Designing a minibinder for the ATP synthase epsilon chain

The target is the ATP synthase epsilon chain from Bacillota: MPEKPQTKRIWLEVVTPSKLELRKEVEYVVVPTIDGIIGILPGHIRLMTPLATGVLRYKIDNQDYYMAVSEGYLEVTPHKVIVLAEAADLPEEIDVQQALAEKRKAEAEMYKPFSQNMEIALSRAISKLEVARKTGQKIE

The starting minibinder is: QNPYKATFELPNGKTVEVELSNGTFTITRKDGKPFTKEEFEYFKERFEPSKKYKVELDEDKKTITIRRIR

A model of the two together, with the target as the first chain:
Amino acid sequence: MPEKPQTKRIWLEVVTPSKLELRKEVEYVVVPTIDGIIGILPGHIRLMTPLATGVLRYKIDNQDYYMAVSEGYLEVTPHKVIVLAEAADLPEEIDVQQALAEKRKAEAEMYKPFSQNMEIALSRAISKLEVARKTGQKIE
Amino acid sequence: QNPYKATFELPNGKTVEVELSNGTFTITRKDGKPFTKEEFEYFKERFEPSKKYKVELDEDKKTITIRRIR
């Protein structure tokens, strides 16, 4: 087989109300949406959909990277993925003890009956802890 | 730095600019024309079923605003 062909890349931009959190050319990105988790490669058809709270994963040079994202908005074009999220956290921005406290608080307040806001808060905390775990931080 | 804006294309090929500020998405057509009813319903159908957002059309300013409900 020939040398590995040049891998096409797609721009990934992750933006919150306060800042541009990430701007990189990536080999692919996996994004949580209201309709499920979708994988996006360069040349993907156009898509606009609400973003769900969860873990965003992207790949550069055959290595996976992770970040936590909140609810927001996703746009995909053949050349760019734009994630507009209310909050986004790179692994180095996650305080594991704070995320654990957020998780416990959300669980306690969901005691009965569950509210959609507490379910979102729980999902955000779990997403941060999952990113921390996947990037080598000790949990619990 | 400057407020961040994104440029999106709707399924009908029209380009919009989306600005996110304080949990609110403000959307305008790049061609400066008012949104059609179909375009407004497109955003309502995508966001409002979650019951987490309210989508409003301001005809005078030619903007769609998507605001989180608390």

Every structure and outcome here reflects how a computer model sees the interface, and none comes from an experiment.

Problem: The starting design is the first parent. What does F25Y/K52I do, altering the binder's third strand and a loop?

Solution: Predicted binding is essentially unchanged, and the parent stays. The mutant gains a hydroxyl and loses a positive charge, but neither design has a reliable placement on the target.

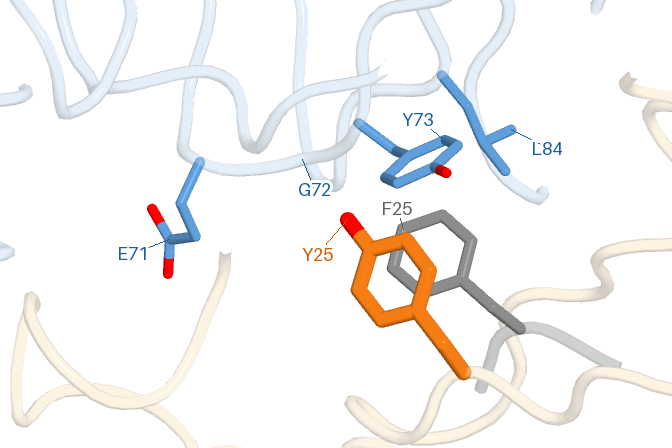
F25Y near target Glu71, Gly72, Tyr73 and Leu84, with the old side chain gray, the new one orange and target residues blue. In every panel, a dashed line is a polar contact in that particular model; a bond that most other predictions lack is treated as absent in the text.

Problem: How does F47H, in the binder's helix, compare?

Solution: It is computed to be neutral and is not kept. Histidine offers a smaller, more polar ring than phenylalanine, but the binding mode stays uncertain with either.

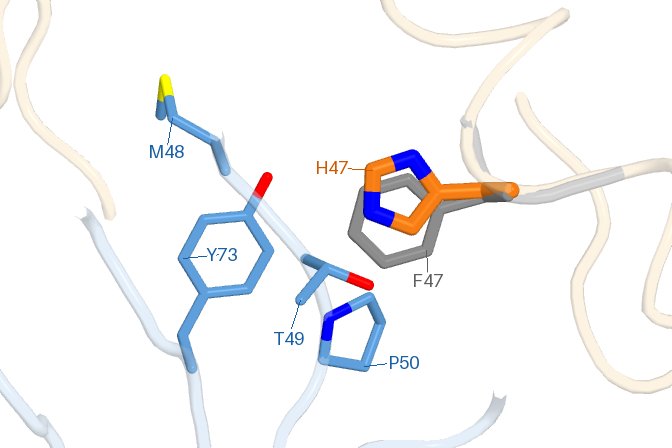
F47H near target Met48, Pro50 and Tyr73, with the parent laid onto the mutant's pose.

Problem: What happens with F8K, in the binder's first strand?

Solution: The mutant underperforms in silico and is dropped. Lysine puts a charge where a hydrophobic ring was, which could disturb the fold or a docking surface, though no trustworthy contacts show which.

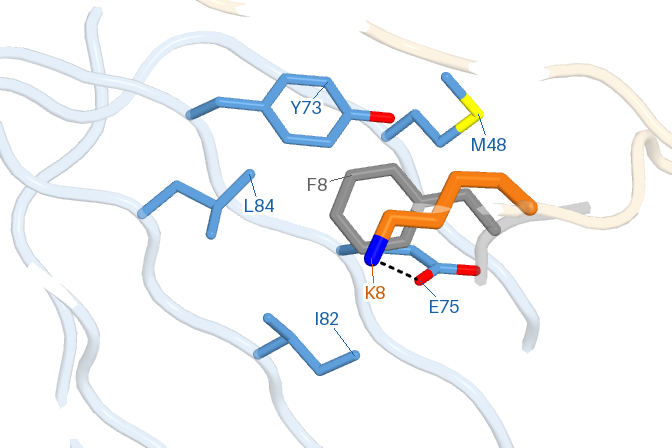
F8K beside target Met48, Tyr73, Glu75 and Ile82.

Problem: What comes of the paired loop substitutions S50L/K52H?

Solution: They are expected neither to help nor to hurt, so the parent remains. A greasier side chain at 50 and a less basic one at 52 leave the docking unresolved.

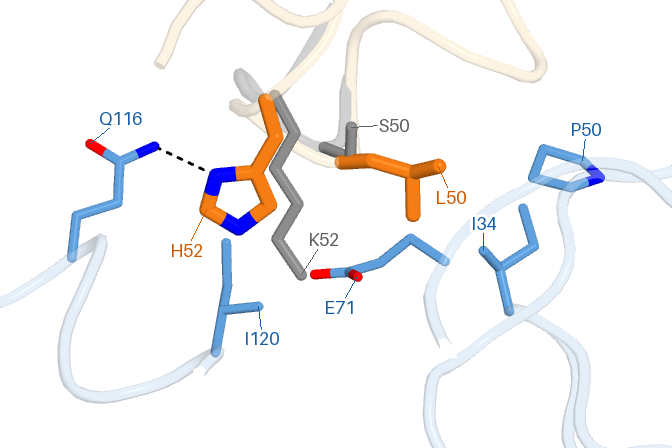
S50L/K52H with target Ile34, Pro50, Glu71 and Ile120.

Problem: How does L20K/F47Y fare, changing the binder's second strand and its helix?

Solution: Predicted binding is weaker, and both are discarded. Each makes a hydrophobic position more polar, but they arrive together in an uncertain complex, so neither can be singled out.

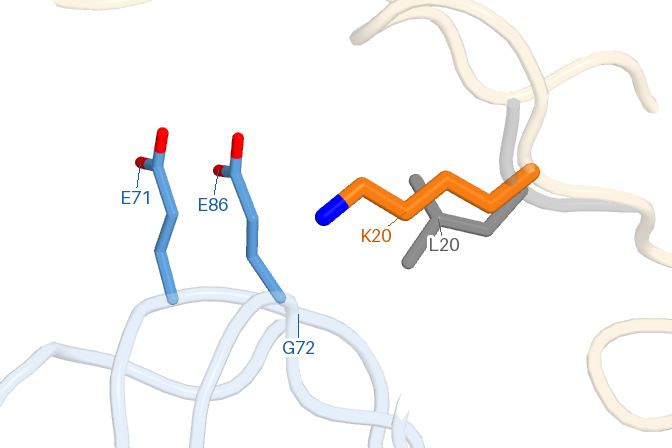
L20K near target Glu71, Gly72 and Glu86, with the parent overlaid on the mutant's pose.

Problem: Does P49R, in a binder loop, make a difference?

Solution: The mutant performs like the parent in silico and is set aside. Arginine frees the backbone from proline's ring and adds charge, yet no definite interface emerges.

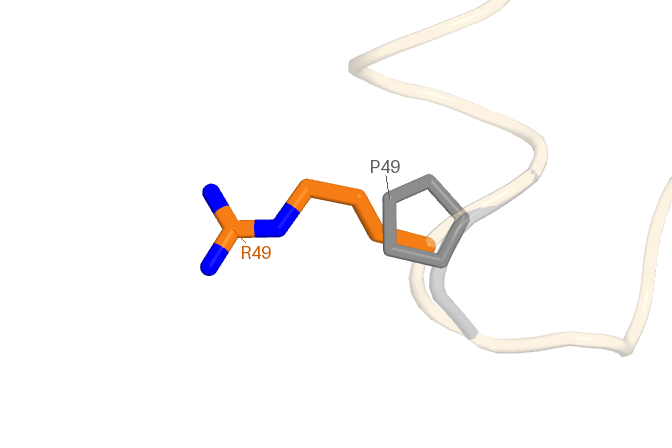
P49R with the parent laid onto the mutant's pose and no target residue close enough to draw.

Problem: What is the effect of F8L/L10M, both in the binder's first strand?

Solution: Predicted binding holds about level, and the parent is retained. Both positions stay hydrophobic, and the model remains unsure where the binder sits.

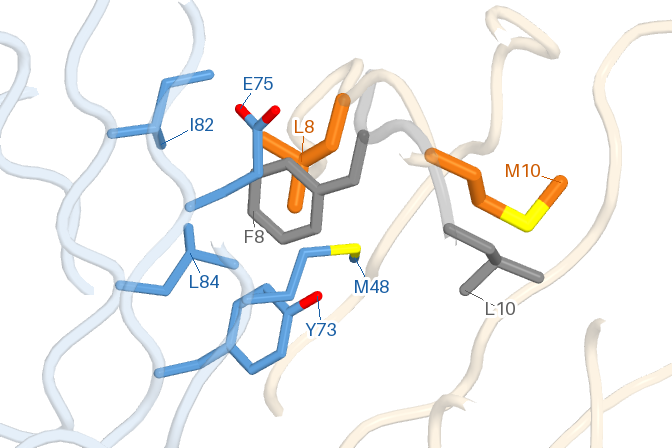
F8L/L10M beside target Met48, Tyr73, Glu75 and Ile82.

Problem: What about Y4V, in the loop at the binder's N-terminus?

Solution: It is computed to make little difference and is not adopted. Valine is much smaller than tyrosine, but there are no dependable contacts to compare.

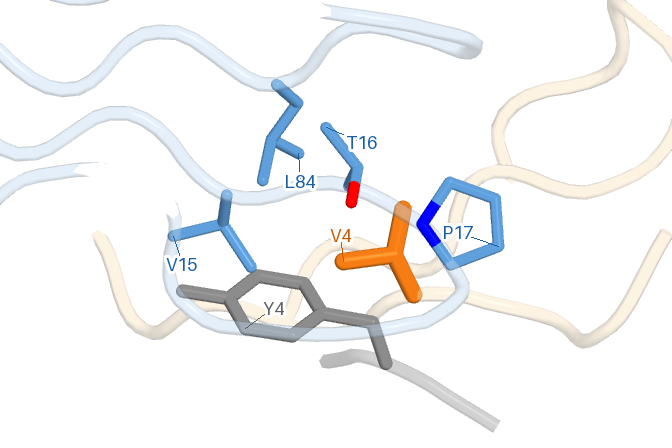
Y4V near target Val15, Thr16 and Pro17, with the parent overlaid on the mutant's pose.

Problem: How does L20R do as a lone substitution in the binder's second strand?

Solution: It is expected to hurt and is rejected. The docking is still undefined, but this mutant isolates position 20 and suggests that a long, charged side chain suits it less than leucine.

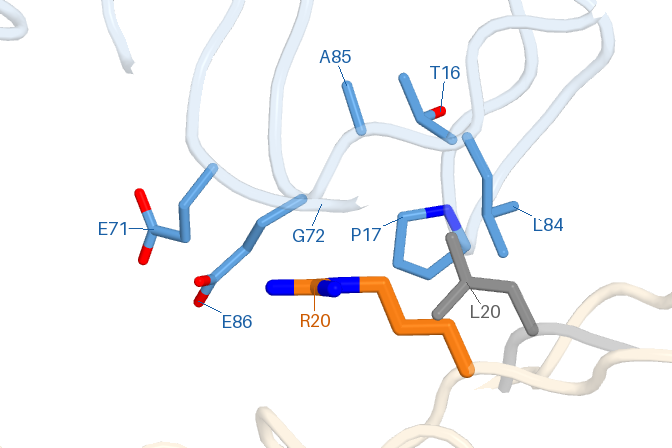
L20R among target Pro17, Glu71, Leu84 and Glu86.

Problem: What does K52Y do in its binder loop?

Solution: Predicted binding stays much the same, as does the parent. Like the earlier pairs that removed this lysine, the aromatic replacement yields no settled complex.

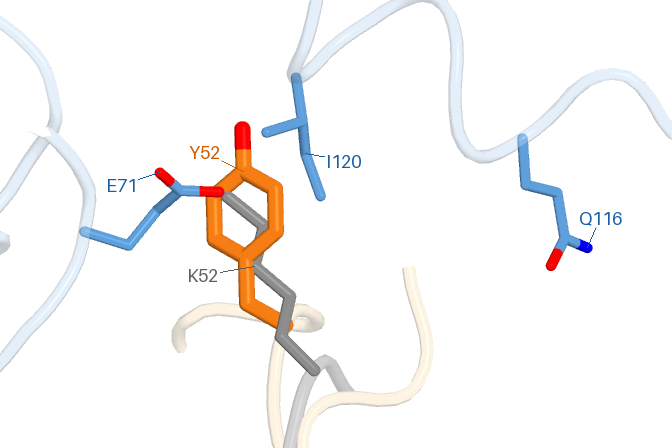
K52Y near target Glu71, Gln116 and Ile120.

Problem: How does Y53F, in the binder's fourth strand, turn out?

Solution: It ties with the parent in silico and is left behind. Only a hydroxyl is removed, and the binder's placement is in doubt with or without it.

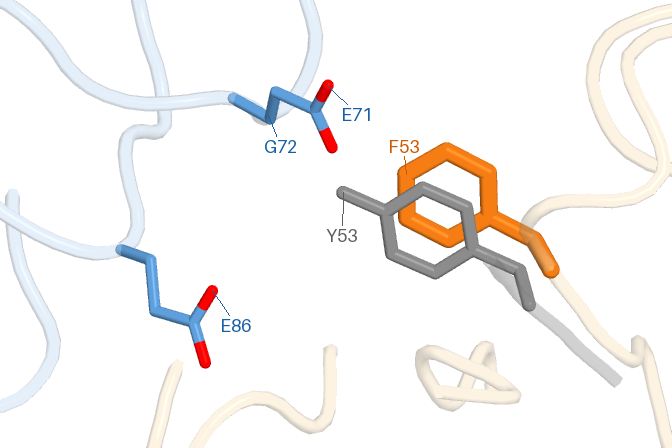
Y53F near target Glu71, Gly72 and Glu86.

Problem: What does F8L do by itself in the binder's first strand?

Solution: It is computed to be neutral and is not retained. Neither design docks convincingly, but the contrast with lysine suggests that this parent tolerates losing the ring better when the replacement is hydrophobic.

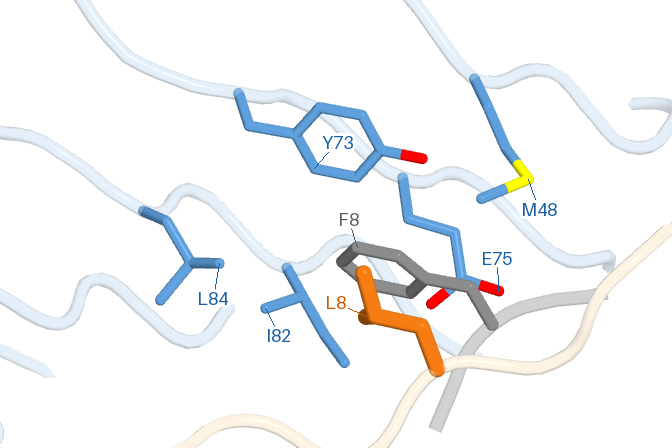
F8L beside target Met48, Tyr73, Ile82 and Leu84.

Problem: What follows from Y4W/L20Q, in the binder's N-terminal loop and second strand?

Solution: The pair is computed to be unfavorable and is dropped. No reliable contacts explain this. It fits the earlier losses when binder Leu20 became polar, although the bulkier tryptophan could also contribute.

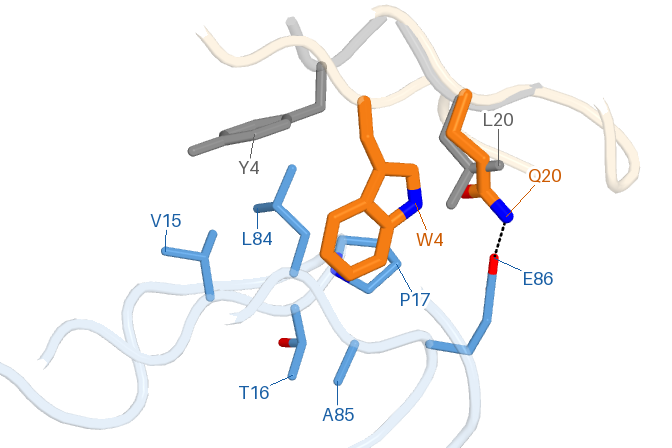
Y4W/L20Q near target Pro17, Leu84 and Glu86, with the parent laid onto the mutant's pose.

Problem: How does R46S/I66V compare, with one substitution in the binder's helix and one in its fifth strand?

Solution: Predicted binding is stronger, and this mutant becomes the parent. A previously uncertain complex now has a defined interface, in which binder Ser46 hydrogen bonds to target Tyr73, while binder Val66 makes no consistent contact. Replacing a long, charged arginine with a small serine may let the helix approach the target, and the shorter valine may adjust the binder's core. Neither substitution is tested alone, so the credit belongs to the pair.

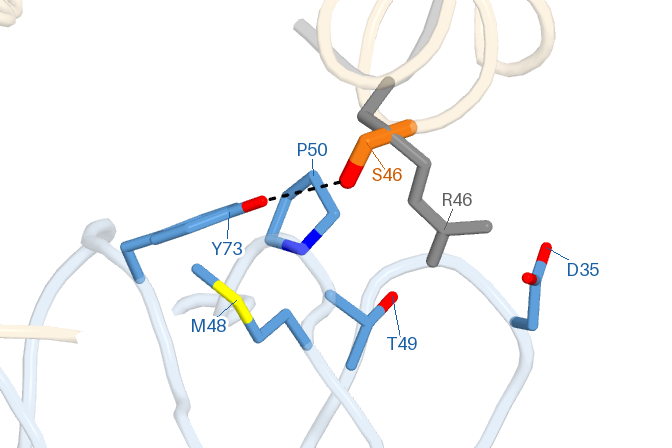
R46S with target Asp35, Met48, Pro50 and Tyr73.

Problem: On this parent, what does F8M do in the binder's first strand?

Solution: It is expected to hurt, so Phe8 stays. In the parent, that ring lies against target Met48, Tyr73, Glu75 and Ile82, a largely nonpolar patch. With methionine, the model can no longer place the binder reliably. A broad, rigid ring probably covers the patch better than a flexible chain. Leucine was tolerated here earlier, but in a parent with no defined interface to lose.

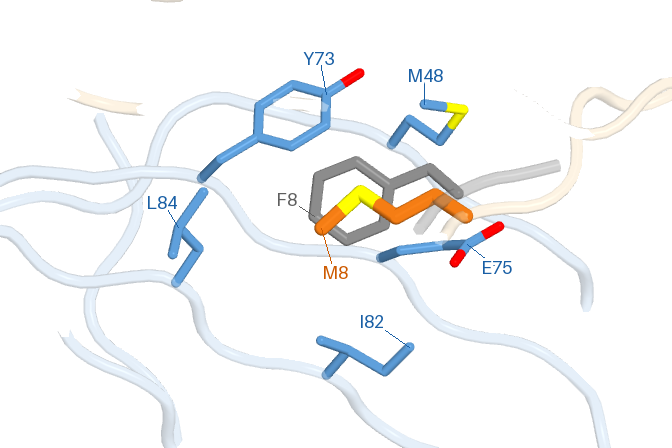
F8M beside target Met48, Tyr73, Glu75 and Ile82.

Problem: What is the result of N22K, in the loop after the binder's second strand?

Solution: Predicted binding hardly moves, and Asn22 is kept. Both asparagine and lysine hydrogen bond to target Glu86 through the binder's backbone. That likely explains the indifference, since the bond does not need a particular side chain and the new positive charge forms no salt bridge.

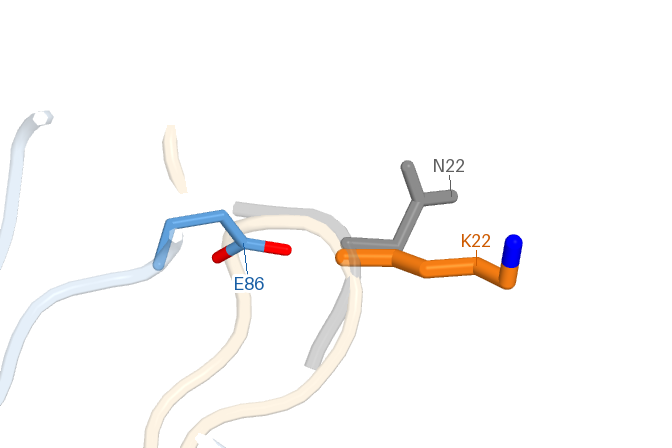
N22K next to target Glu86.

Problem: How does F47M, in the binder's helix, fare?

Solution: It outperforms the parent in silico and is carried forward. Methionine touches target Pro50 and Tyr73, just as phenylalanine did. Elsewhere, binder Tyr4 loses contact with target Pro17, and binder Leu10 with target Met48, so the contacts alone do not explain the gain. A flexible, nonpolar chain may fit against the two target rings more comfortably than another ring does. Histidine gave no gain here, and neither did the pair containing tyrosine, though both were tried on the starting design.

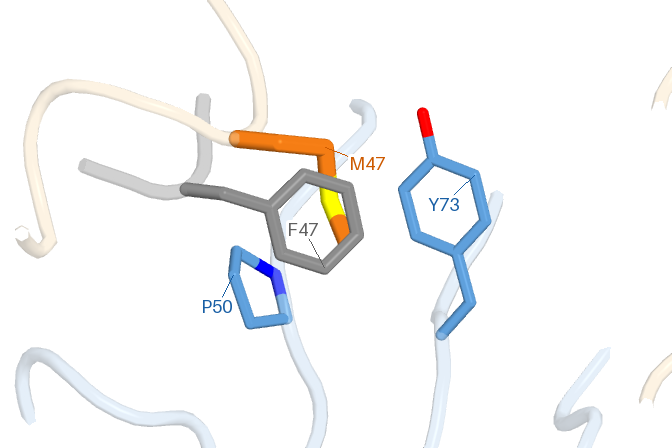
F47M against target Pro50 and Tyr73.

Problem: What happens with F25L, in the binder's third strand?

Solution: Predicted binding is much stronger, and the mutant takes over as parent. Phe25 touched target Gly72, Tyr73 and Leu84, whereas Leu25 touches only Tyr73. The surroundings rearrange: binder Leu20 now reaches Tyr73, and binder Met47 adds target Met48 and Thr49. Meanwhile, binder Phe8 and Phe43 lose contact with Tyr73, and the hydrogen bond to it from binder Ser46 disappears.

A plausible reading is that the bulky ring crowded this spot, and leucine lets neighboring side chains settle around target Tyr73 while keeping the site hydrophobic. The earlier mutant with tyrosine here kept that bulk and brought no gain. The Ser46 hydrogen bond appears dispensable in the new arrangement.

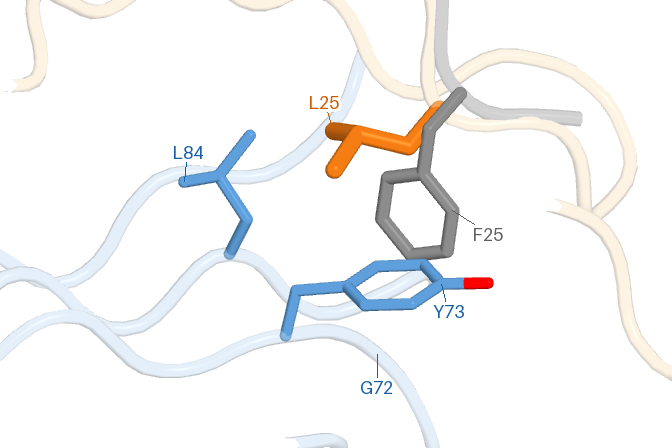
F25L with target Gly72, Tyr73 and Leu84.

Problem: What does L20Y do in the binder's second strand?

Solution: It is computed to be strongly unfavorable and is rejected. Leu20 rests against target Tyr73, Leu84, Ala85 and Glu86. Tyrosine keeps all of these, adds target Gly72 and hydrogen bonds to Glu86, but binder Tyr53 loses its contact with target Ile34. The larger ring may push the binder out of its best fit, at a cost the new bond cannot repay. Every replacement tried at 20 is more polar and longer than leucine, and every such mutant underperforms, which suggests a site for a compact hydrophobic residue.

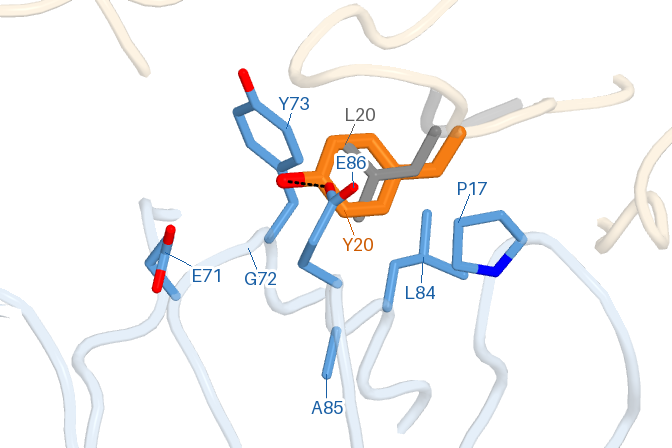
L20Y among target Gly72, Tyr73, Leu84, Ala85 and Glu86.

The best design carries F25L/R46S/F47M/I66V, and its predicted binding is much stronger than the starting design's, with a confidently modelled interface: QNPYKATFELPNGKTVEVELSNGTLTITRKDGKPFTKEEFEYFKESMEPSKKYKVELDEDKKTITVRRIR

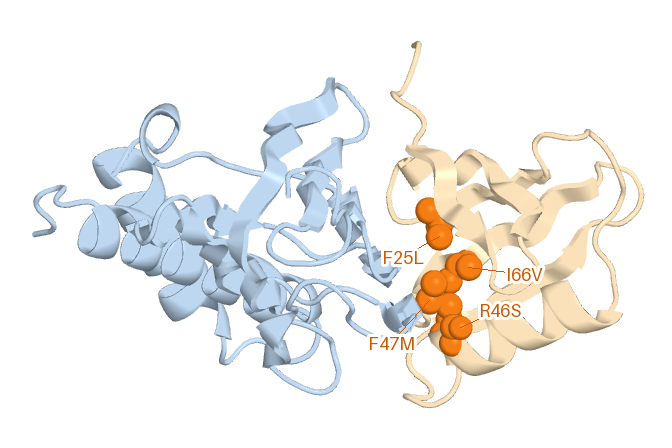
The whole final complex, with the target pale blue, the binder pale orange and the side chains that differ from the start as orange spheres.

The predictions favor a binder that covers the target's largely hydrophobic strand surface around Tyr73 and Met48. Binder Leu20, Leu25, Met47, Tyr53 and Val66 surround target Tyr73, while binder Phe8, Tyr42, Phe43, Ser46 and Met47 meet target Met48. At the edges, binder Pro3 and Tyr4 engage the target's Val15 to Leu20 stretch, and binder Glu9 forms a salt bridge with target Arg46. Backbone hydrogen bonds from binder Tyr4, Glu9 and Gly23 reach target Pro17, Arg46 and Glu75, and Glu86, respectively.

The preferred binder side chains are an aromatic ring at 8, compact leucines at 20 and 25, flexible methionine at 47, and the small Ser46 and Val66 as a pair. The models argue against lysine or methionine at 8, polar or bulky residues at 20, and large rings at 25 and 47. On this surface, well-sized nonpolar side chains appear to matter more for predicted binding than extra contacts or an added hydrogen bond.